Minibinder variants against a DUF177 domain-containing protein

The target was a DUF177 domain-containing protein from Candidatus Bipolaricaulota, or possibly one domain of it.

Target sequence: MRFDLSALRGDPGRPFNLSQDVDLPVVEWQGEALRVLGPVHVEATAVYQEEGVLLRVSVRARVRRTCSRCLAELVENVAEDGTLEVNPDEIAGAYLELGPFIEAGLRLGLSPKPLCTLGCLGICPECGADLNRERHREGCHGQTKRLDPRLAKLRELLDEPPSER

Starting binder sequence: PRAFLKFLIQIMVRQAEKYLGGNPEALEYILGRLREPAGTDFKSAKEIMDAVYGVQRTMYELVQ

Co-folded model of the target and the binder:
Amino acid sequence: MRFDLSALRGDPGRPFNLSQDVDLPVVEWQGEALRVLGPVHVEATAVYQEEGVLLRVSVRARVRRTCSRCLAELVENVAEDGTLEVNPDEIAGAYLELGPFIEAGLRLGLSPKPLCTLGCLGICPECGADLNRERHREGCHGQTKRLDPRLAKLRELLDEPPSER
Amino acid sequence: PRAFLKFLIQIMVRQAEKYLGGNPEALEYILGRLREPAGTDFKSAKEIMDAVYGVQRTMYELVQ
């Protein structure tokens, strides 16, 4: 996926748009290979101006993740975008390649500690109980780890009336 | 190279504000860490990714 620099120079001020689905089945993240579900949706706009090329790149993808607390599988929707000026003298060819922007945008857009839900209690490391569905197993001395207070407060704002808490 | 670096830094700043916004000391530290690569003339996309991903890794260690 790329823009032709000569086409951009030939029509200054005219936006050139690309919209394409790109096949990136895997993204590396923190030493792991994460599965990308379906195509990466890429939208890009380039405009040649006096000072260089004004470029906007937007990437959207669905990435399979594992909940950091209870290990349930989930799908994270990654959406990142950026707008920048590109000096054409910094481009080593006749084309502006978007591949590096797409891959990096996905990798940087992944959340650090994905959760299946904001109120996830996780799996007890001592007894192995999924505290979202059950209580600690008989004889367990582990604690139910409470949410980060800021996450618990956010849950109150996003959920149904708190009378069910 | 420079445009690629700017793209990555733009995303990293947004991510740091999103995940560290409630911890001003951690947020300031990560934003300070991003200033060094932002002022560096890298020769390759690999060097840029290594530098920015290093800051990302540090940020993730600071997220609860």

All structures and effects on binding described here were computed by a prediction model, and none was measured in a laboratory.

The first variant made Y53F in the starting binder, which served as the initial template. Tyr53, in the binder's third helix, lay against target Arg107 and Leu108. Per the model, Y53F probably left recognition of the target intact, and the template was kept. Phe53 touched the same two residues, suggesting that the ring supplied the contact and the hydroxyl added little.

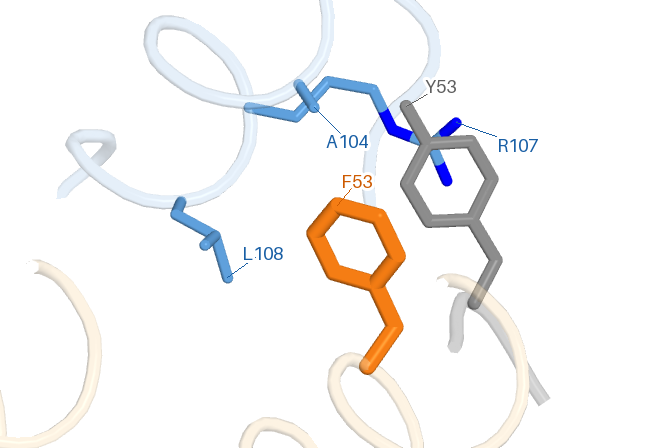
Y53F with target Ala104, Arg107 and Leu108, showing the old side chain in gray, the new one in orange and the target's residues in blue. Each close-up shows one of several predicted models, with close polar atoms joined by dashes; the discussion ignores those that don't recur across predictions.

F4E+G22I changed two binder positions. Phe4, in the first helix, rested on target Pro100, Phe101 and Ala104, while Gly22, in a loop, had no lasting target contact. The pair was predicted to be unfavorable for binding and was dropped. The model could not place this binder reliably, so its contacts were unknown. A carboxylate facing a nonpolar patch was a plausible cause, as was losing a flexible loop glycine, but the two effects were not separated.

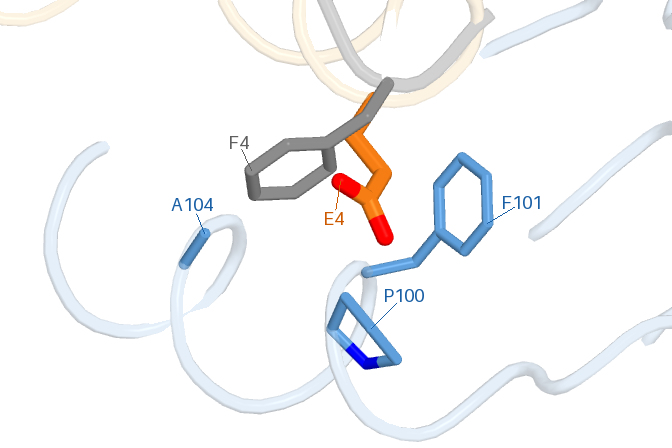
F4E with target Pro100, Phe101 and Ala104.

R57Q replaced an arginine in the binder's third helix that only grazed target Gln30. In the prediction, this variant's engagement with the target likely remained steady, and the template did not change. Gln57 made no persistent contact, so the position seemed too peripheral for its charge to matter.

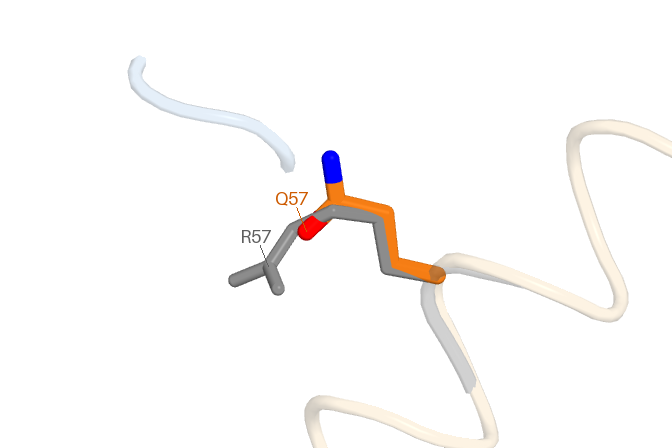
R57Q, with the old binder overlaid on the new pose and no target residue near enough to draw.

Y60T shortened binder Tyr60, a third-helix residue that touched target Trp29 and Pro112 and hydrogen-bonded to the backbone of Leu110. According to the model, it probably enhanced recognition by a large margin, and the variant became the template. Thr60 gave up the backbone bond but kept both nonpolar contacts, and it also met target Gln30 and hydrogen-bonded to it. Elsewhere, binder Tyr19 gained a hydrogen bond to target Ser111, and binder Gln64 lost one to target Lys113. Threonine's methyl and hydroxyl, held close to the helix, apparently fitted this partly polar site better than a long aromatic side chain.

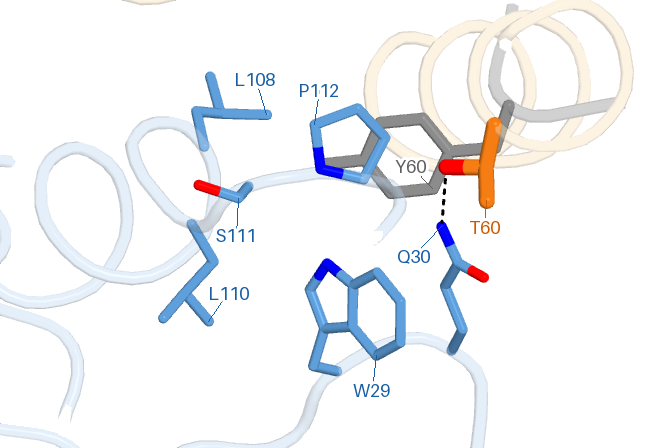
Y60T with target Trp29, Gln30, Leu110 and Pro112.

A3I enlarged Ala3, in the binder's first helix, whose only partner was target Val86. The mutation was computed to be favorable for binding and was carried forward with Thr60. Ile3 reached target Glu90 and Phe101 as well as Val86, probably filling space that a methyl group had left open. Binder Lys6 also gained a salt bridge to target Glu90 and binder Tyr53 a hydrogen bond to target Arg107, although Thr60 lost touch with target Trp29.

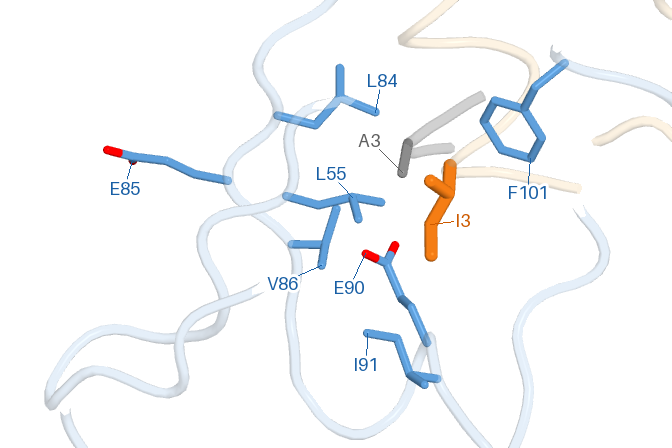
A3I with target Leu84, Val86, Glu90 and Phe101.

K6M removed the charge from binder Lys6, the first-helix residue now paired with target Glu90. The variant's modelled engagement likely held steady, and the template kept its lysine. Met6 merely brushed target Leu84. The salt bridge therefore seemed to contribute little, as is common for ion pairs that compete with water.

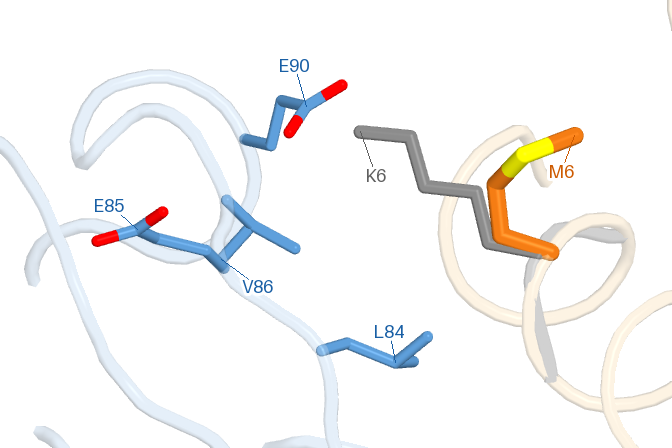
K6M with target Leu84, Glu85, Val86 and Glu90.

F4L put a smaller hydrophobic residue in place of binder Phe4, which covered target Pro100, Phe101 and Ala104. Per the model, recognition probably stayed intact, and the template was unchanged. Leu4 held on to Pro100 and Phe101 but fell short of Ala104. Binder Tyr53 now touched that alanine, and binder Ala45 and Met49 met target Pro100, so the third helix may have compensated for the missing ring.

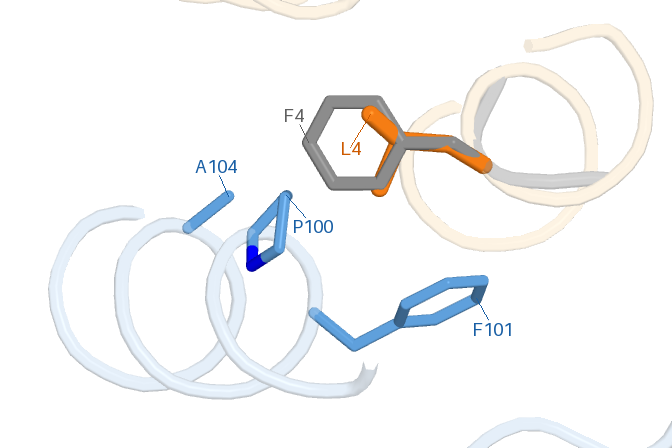
F4L with target Pro100, Phe101 and Ala104.

I3A+F4L trimmed two neighbors in the binder: Ile3, which contacted target Val86, Glu90 and Phe101, and Phe4, which contacted target Pro100, Phe101 and Ala104. The combination was predicted to be unfavorable for binding and was set aside. Ala3 no longer reached Glu90, Leu4 no longer reached Ala104, and the polar links from binder Lys6 and Tyr53 disappeared. Because F4L alone had been neutral, the cost most likely came from giving up the bulk of Ile3.

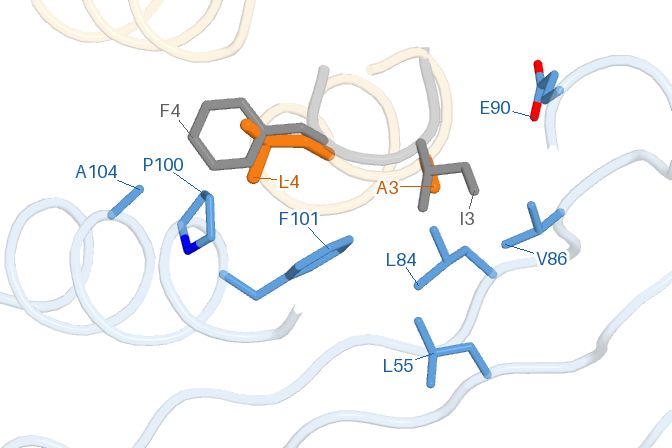
I3A+F4L with target Val86, Glu90, Pro100, Phe101 and Ala104.

G22Y placed an aromatic ring at binder Gly22, a loop residue with no regular partner on the target. Predicted engagement likely remained as it was, and the glycine was retained. Tyr22 found no consistent partner either, which suggested that the loop had room for a large side chain but gained nothing from it.

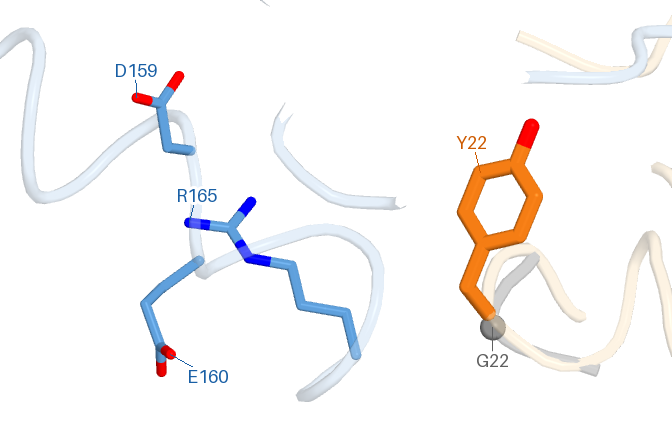
G22Y with target Asp159, Glu160 and Arg165.

F4L+L8M altered successive turns of the binder's first helix. Phe4 sat against target Pro100, Phe101 and Ala104, and Leu8 against target Ala104 and Leu108. The model indicated that the pair probably enhanced recognition, and both mutations entered the template. Leu4 kept Pro100 and Phe101, while Met8 had the same partners as Leu8. Binder Met49 gained contact with target Pro100, and binder Tyr53 switched its hydrogen bond from target Arg107 to Glu103. Since F4L alone had been neutral on the same template, the gain pointed to L8M, at least alongside Leu4. Unbranched, flexible methionine may have conformed more closely to the target helix.

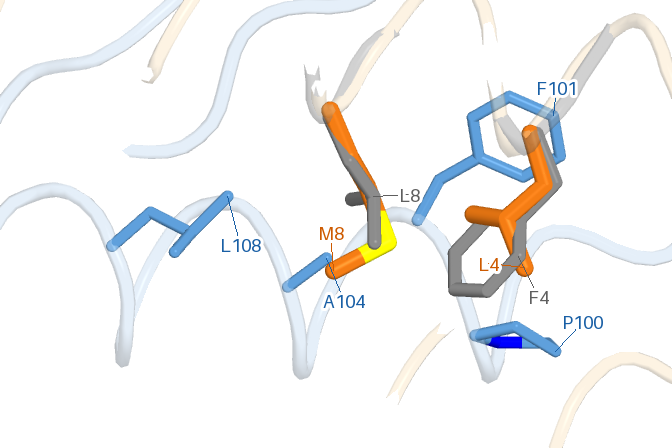
F4L+L8M with target Pro100, Phe101, Ala104 and Leu108.

I3R introduced a charge at binder Ile3, which lay against target Val86, Glu90 and Phe101. It was computed to be neutral for binding, so isoleucine stayed. Arg3 ran along target Leu84 and Phe101, hydrogen-bonded to the backbone of Glu85, and took over the Glu90 salt bridge from binder Lys6. Its long aliphatic stem and charged tip seemed to offer an equally good way of covering this mixed surface.

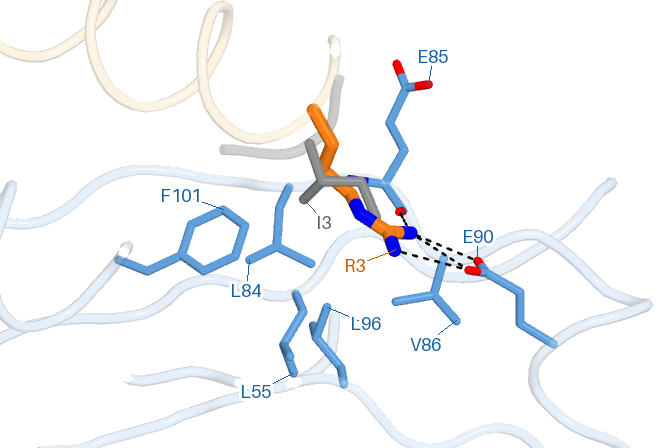
I3R with target Leu84, Glu85, Val86, Glu90 and Phe101.

K6M+A45P replaced binder Lys6, the salt-bridge partner of target Glu90, and binder Ala45, a third-helix residue touching target Pro100. The variant's computed engagement likely remained steady, and neither mutation was adopted. Met6 only skimmed target Leu84 and Val86, and Pro45 preserved the Pro100 contact. Proline often disrupts helices, but was perhaps tolerated because it came early in this one.

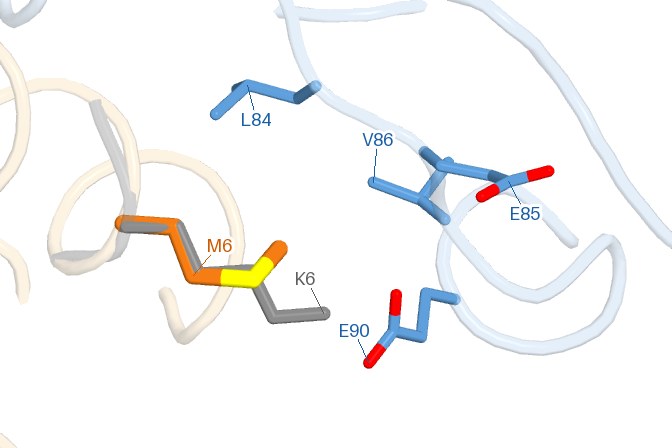
K6M with target Leu84, Glu85, Val86 and Glu90.

V52R exchanged Val52, a residue of the binder's third helix that leaned on target Leu108, for arginine. Per the model, it probably impaired recognition severely, and the template was kept. Arg52 had no stable target contact, and the binder shifted its pose. Binder Tyr19 came away from target Ser111 and binder Met49 from target Pro100, while binder Phe7 and Gln15 picked up new contacts. A long, charged side chain presumably could not be accommodated beside the nonpolar Leu108 without displacing the binder.

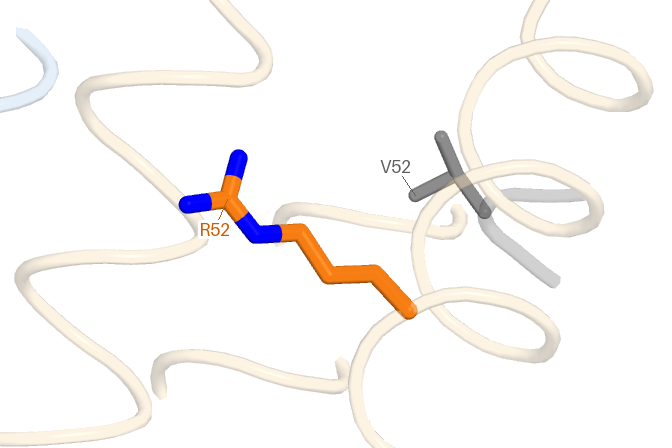
V52R, with the old binder overlaid on the new pose and no target residue near enough to draw.

Y19M removed the ring and hydroxyl of binder Tyr19, a first-helix residue that touched target Ser111 and Pro112 and hydrogen-bonded to the serine. The mutation was predicted to be unfavorable for binding and was not retained. Met19 contacted only Pro112. Hydrogen bonds from binder Tyr53 to target Glu103 and from the backbone of binder Val63 to target Lys113 were also lost. Tyrosine probably secured this target loop through both a flat surface and a polar group, which methionine could not reproduce.

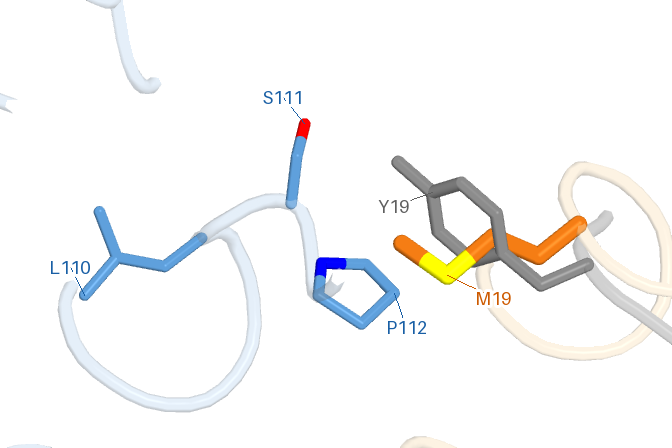
Y19M with target Leu110, Ser111 and Pro112.

I11H changed Ile11, in the middle of the binder's first helix, where it contacted target Glu80 and Leu108. The variant's modelled engagement likely faded sharply, and isoleucine remained in the template. His11 kept both partners, added target Asp81 and hydrogen-bonded to Glu80. However, binder Val52 lost target Leu108, binder Gln10 lost target Gly82, and binder Tyr53 lost its bond to target Glu103. The polar ring may have disturbed the hydrophobic packing around Leu108 at a cost that a new hydrogen bond could not repay.

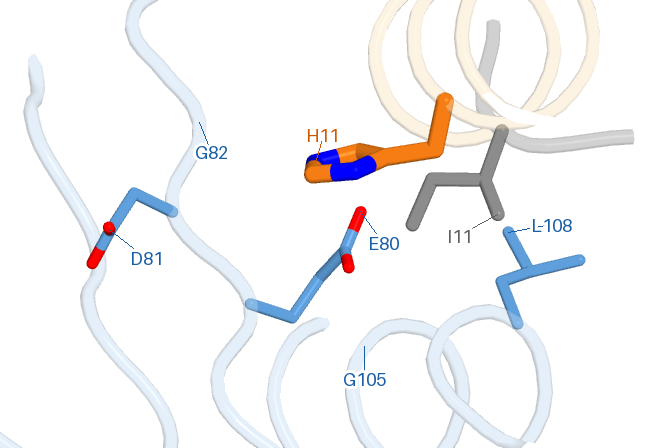
I11H with target Glu80, Asp81, Gly82, Gly105 and Leu108.

L4F+M49K replaced binder Leu4, which touched target Pro100 and Phe101, and binder Met49, which reached from the third helix to target Pro100 and Glu103. According to the model, the pair probably left recognition intact, and the template stood. Phe4 regained target Ala104, while Lys49 traded methionine's packing for a salt bridge with Glu103, whose hydrogen bond to binder Tyr53 was lost. Gains and losses may have balanced, though neither mutation was tried alone on this template.

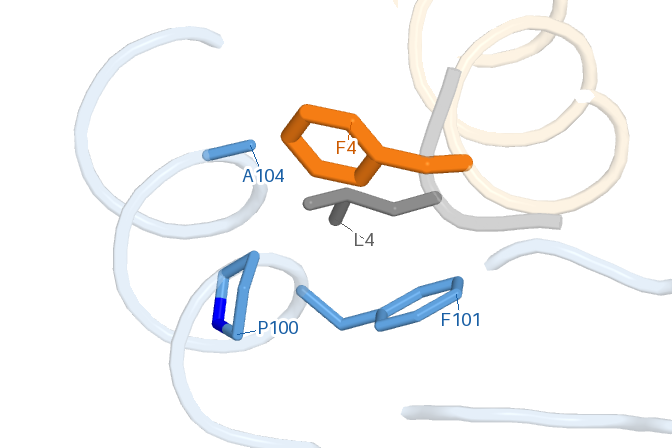
L4F with target Pro100, Phe101 and Ala104.

M8F made binder position 8 aromatic, where Met8 had rested on target Ala104 and Leu108. It was computed to be strongly unfavorable for binding and was discarded. Phe8 touched the same two residues. Binder Lys6, Phe7 and Gln15 gained contacts, whereas binder Gln10 lost target Gly82 and binder Tyr53 its bond to target Glu103. These changes did not clearly explain so large a drop. A rigid ring may have been too bulky for a space that accepted leucine and methionine.

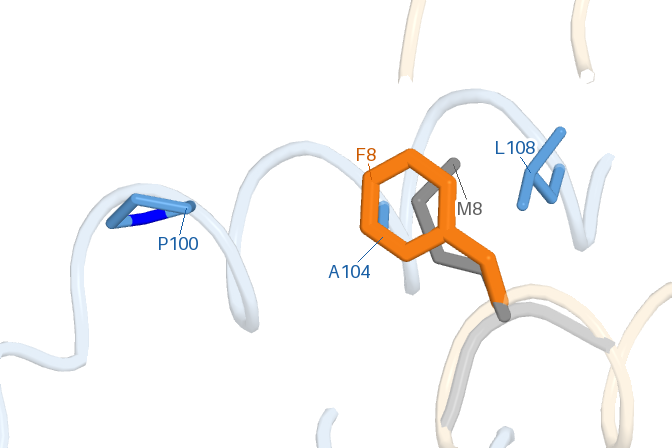
M8F with target Pro100, Ala104 and Leu108.

K6R kept the positive charge of binder Lys6, which was ion-paired with target Glu90. The variant's predicted engagement likely stayed level, and the template was unchanged. Arg6 lay against target Leu84 and hydrogen-bonded to the backbone of Glu85 instead of pairing with Glu90. As with methionine here, the salt bridge appeared dispensable.

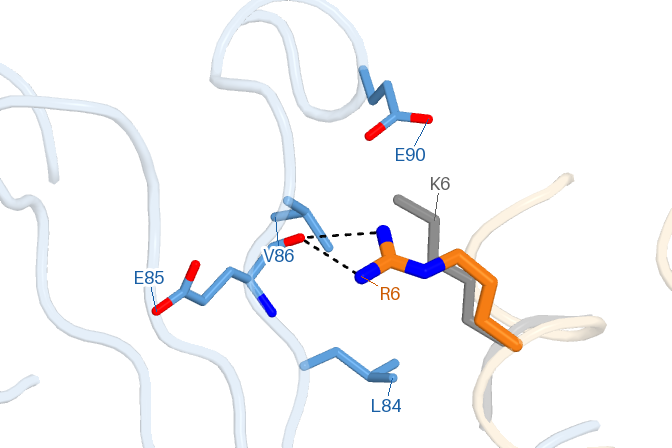
K6R with target Leu84, Glu85, Val86 and Glu90.

The best design overall was A3I+F4L+L8M+Y60T. It was predicted to bind far better than the starting binder, and its interface was modelled with confidence.

Final binder sequence: PRILLKFMIQIMVRQAEKYLGGNPEALEYILGRLREPAGTDFKSAKEIMDAVYGVQRTMTELVQ

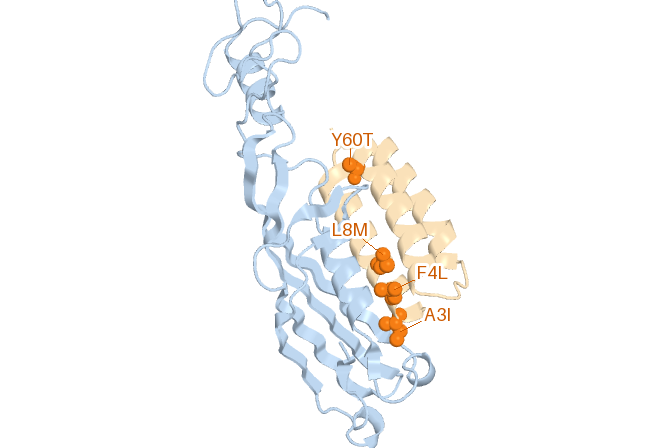
The whole final complex, with the target in pale blue, the binder in pale orange and the side chains that differ from the start as orange spheres.

Taken together, the predictions favored a closely fitted nonpolar cluster around target Leu108, formed by binder Met8, Ile11, Met12, Val52 and the ring of Tyr53. Methionine did best at binder position 8, and either tyrosine or phenylalanine served at 53. Beside target Phe101, binder position 3 benefited from more reach than alanine offered, with isoleucine and arginine doing about equally well, while position 4 accepted leucine or phenylalanine. Near target Pro112, the predictions favored hydroxyl-bearing binder residues of different sizes: tyrosine at 19, bonded to target Ser111, and the compact threonine at 60, bonded to target Gln30.

Binder Phe7, Gln10, Arg14 and Gln15 lined the target strand from Glu80 to Thr83, and binder Gln56 and Val63 hydrogen-bonded to target Arg107 and Lys113, respectively. Like Met12, these were never mutated, so their preferences remained untested. Binder positions 6, 22 and 57 tolerated the single mutations tried without benefit. The changes most worth avoiding, by these predictions, all bordered target Leu108: an aromatic ring at binder position 8, a polar ring at 11 and a long, charged side chain at 52.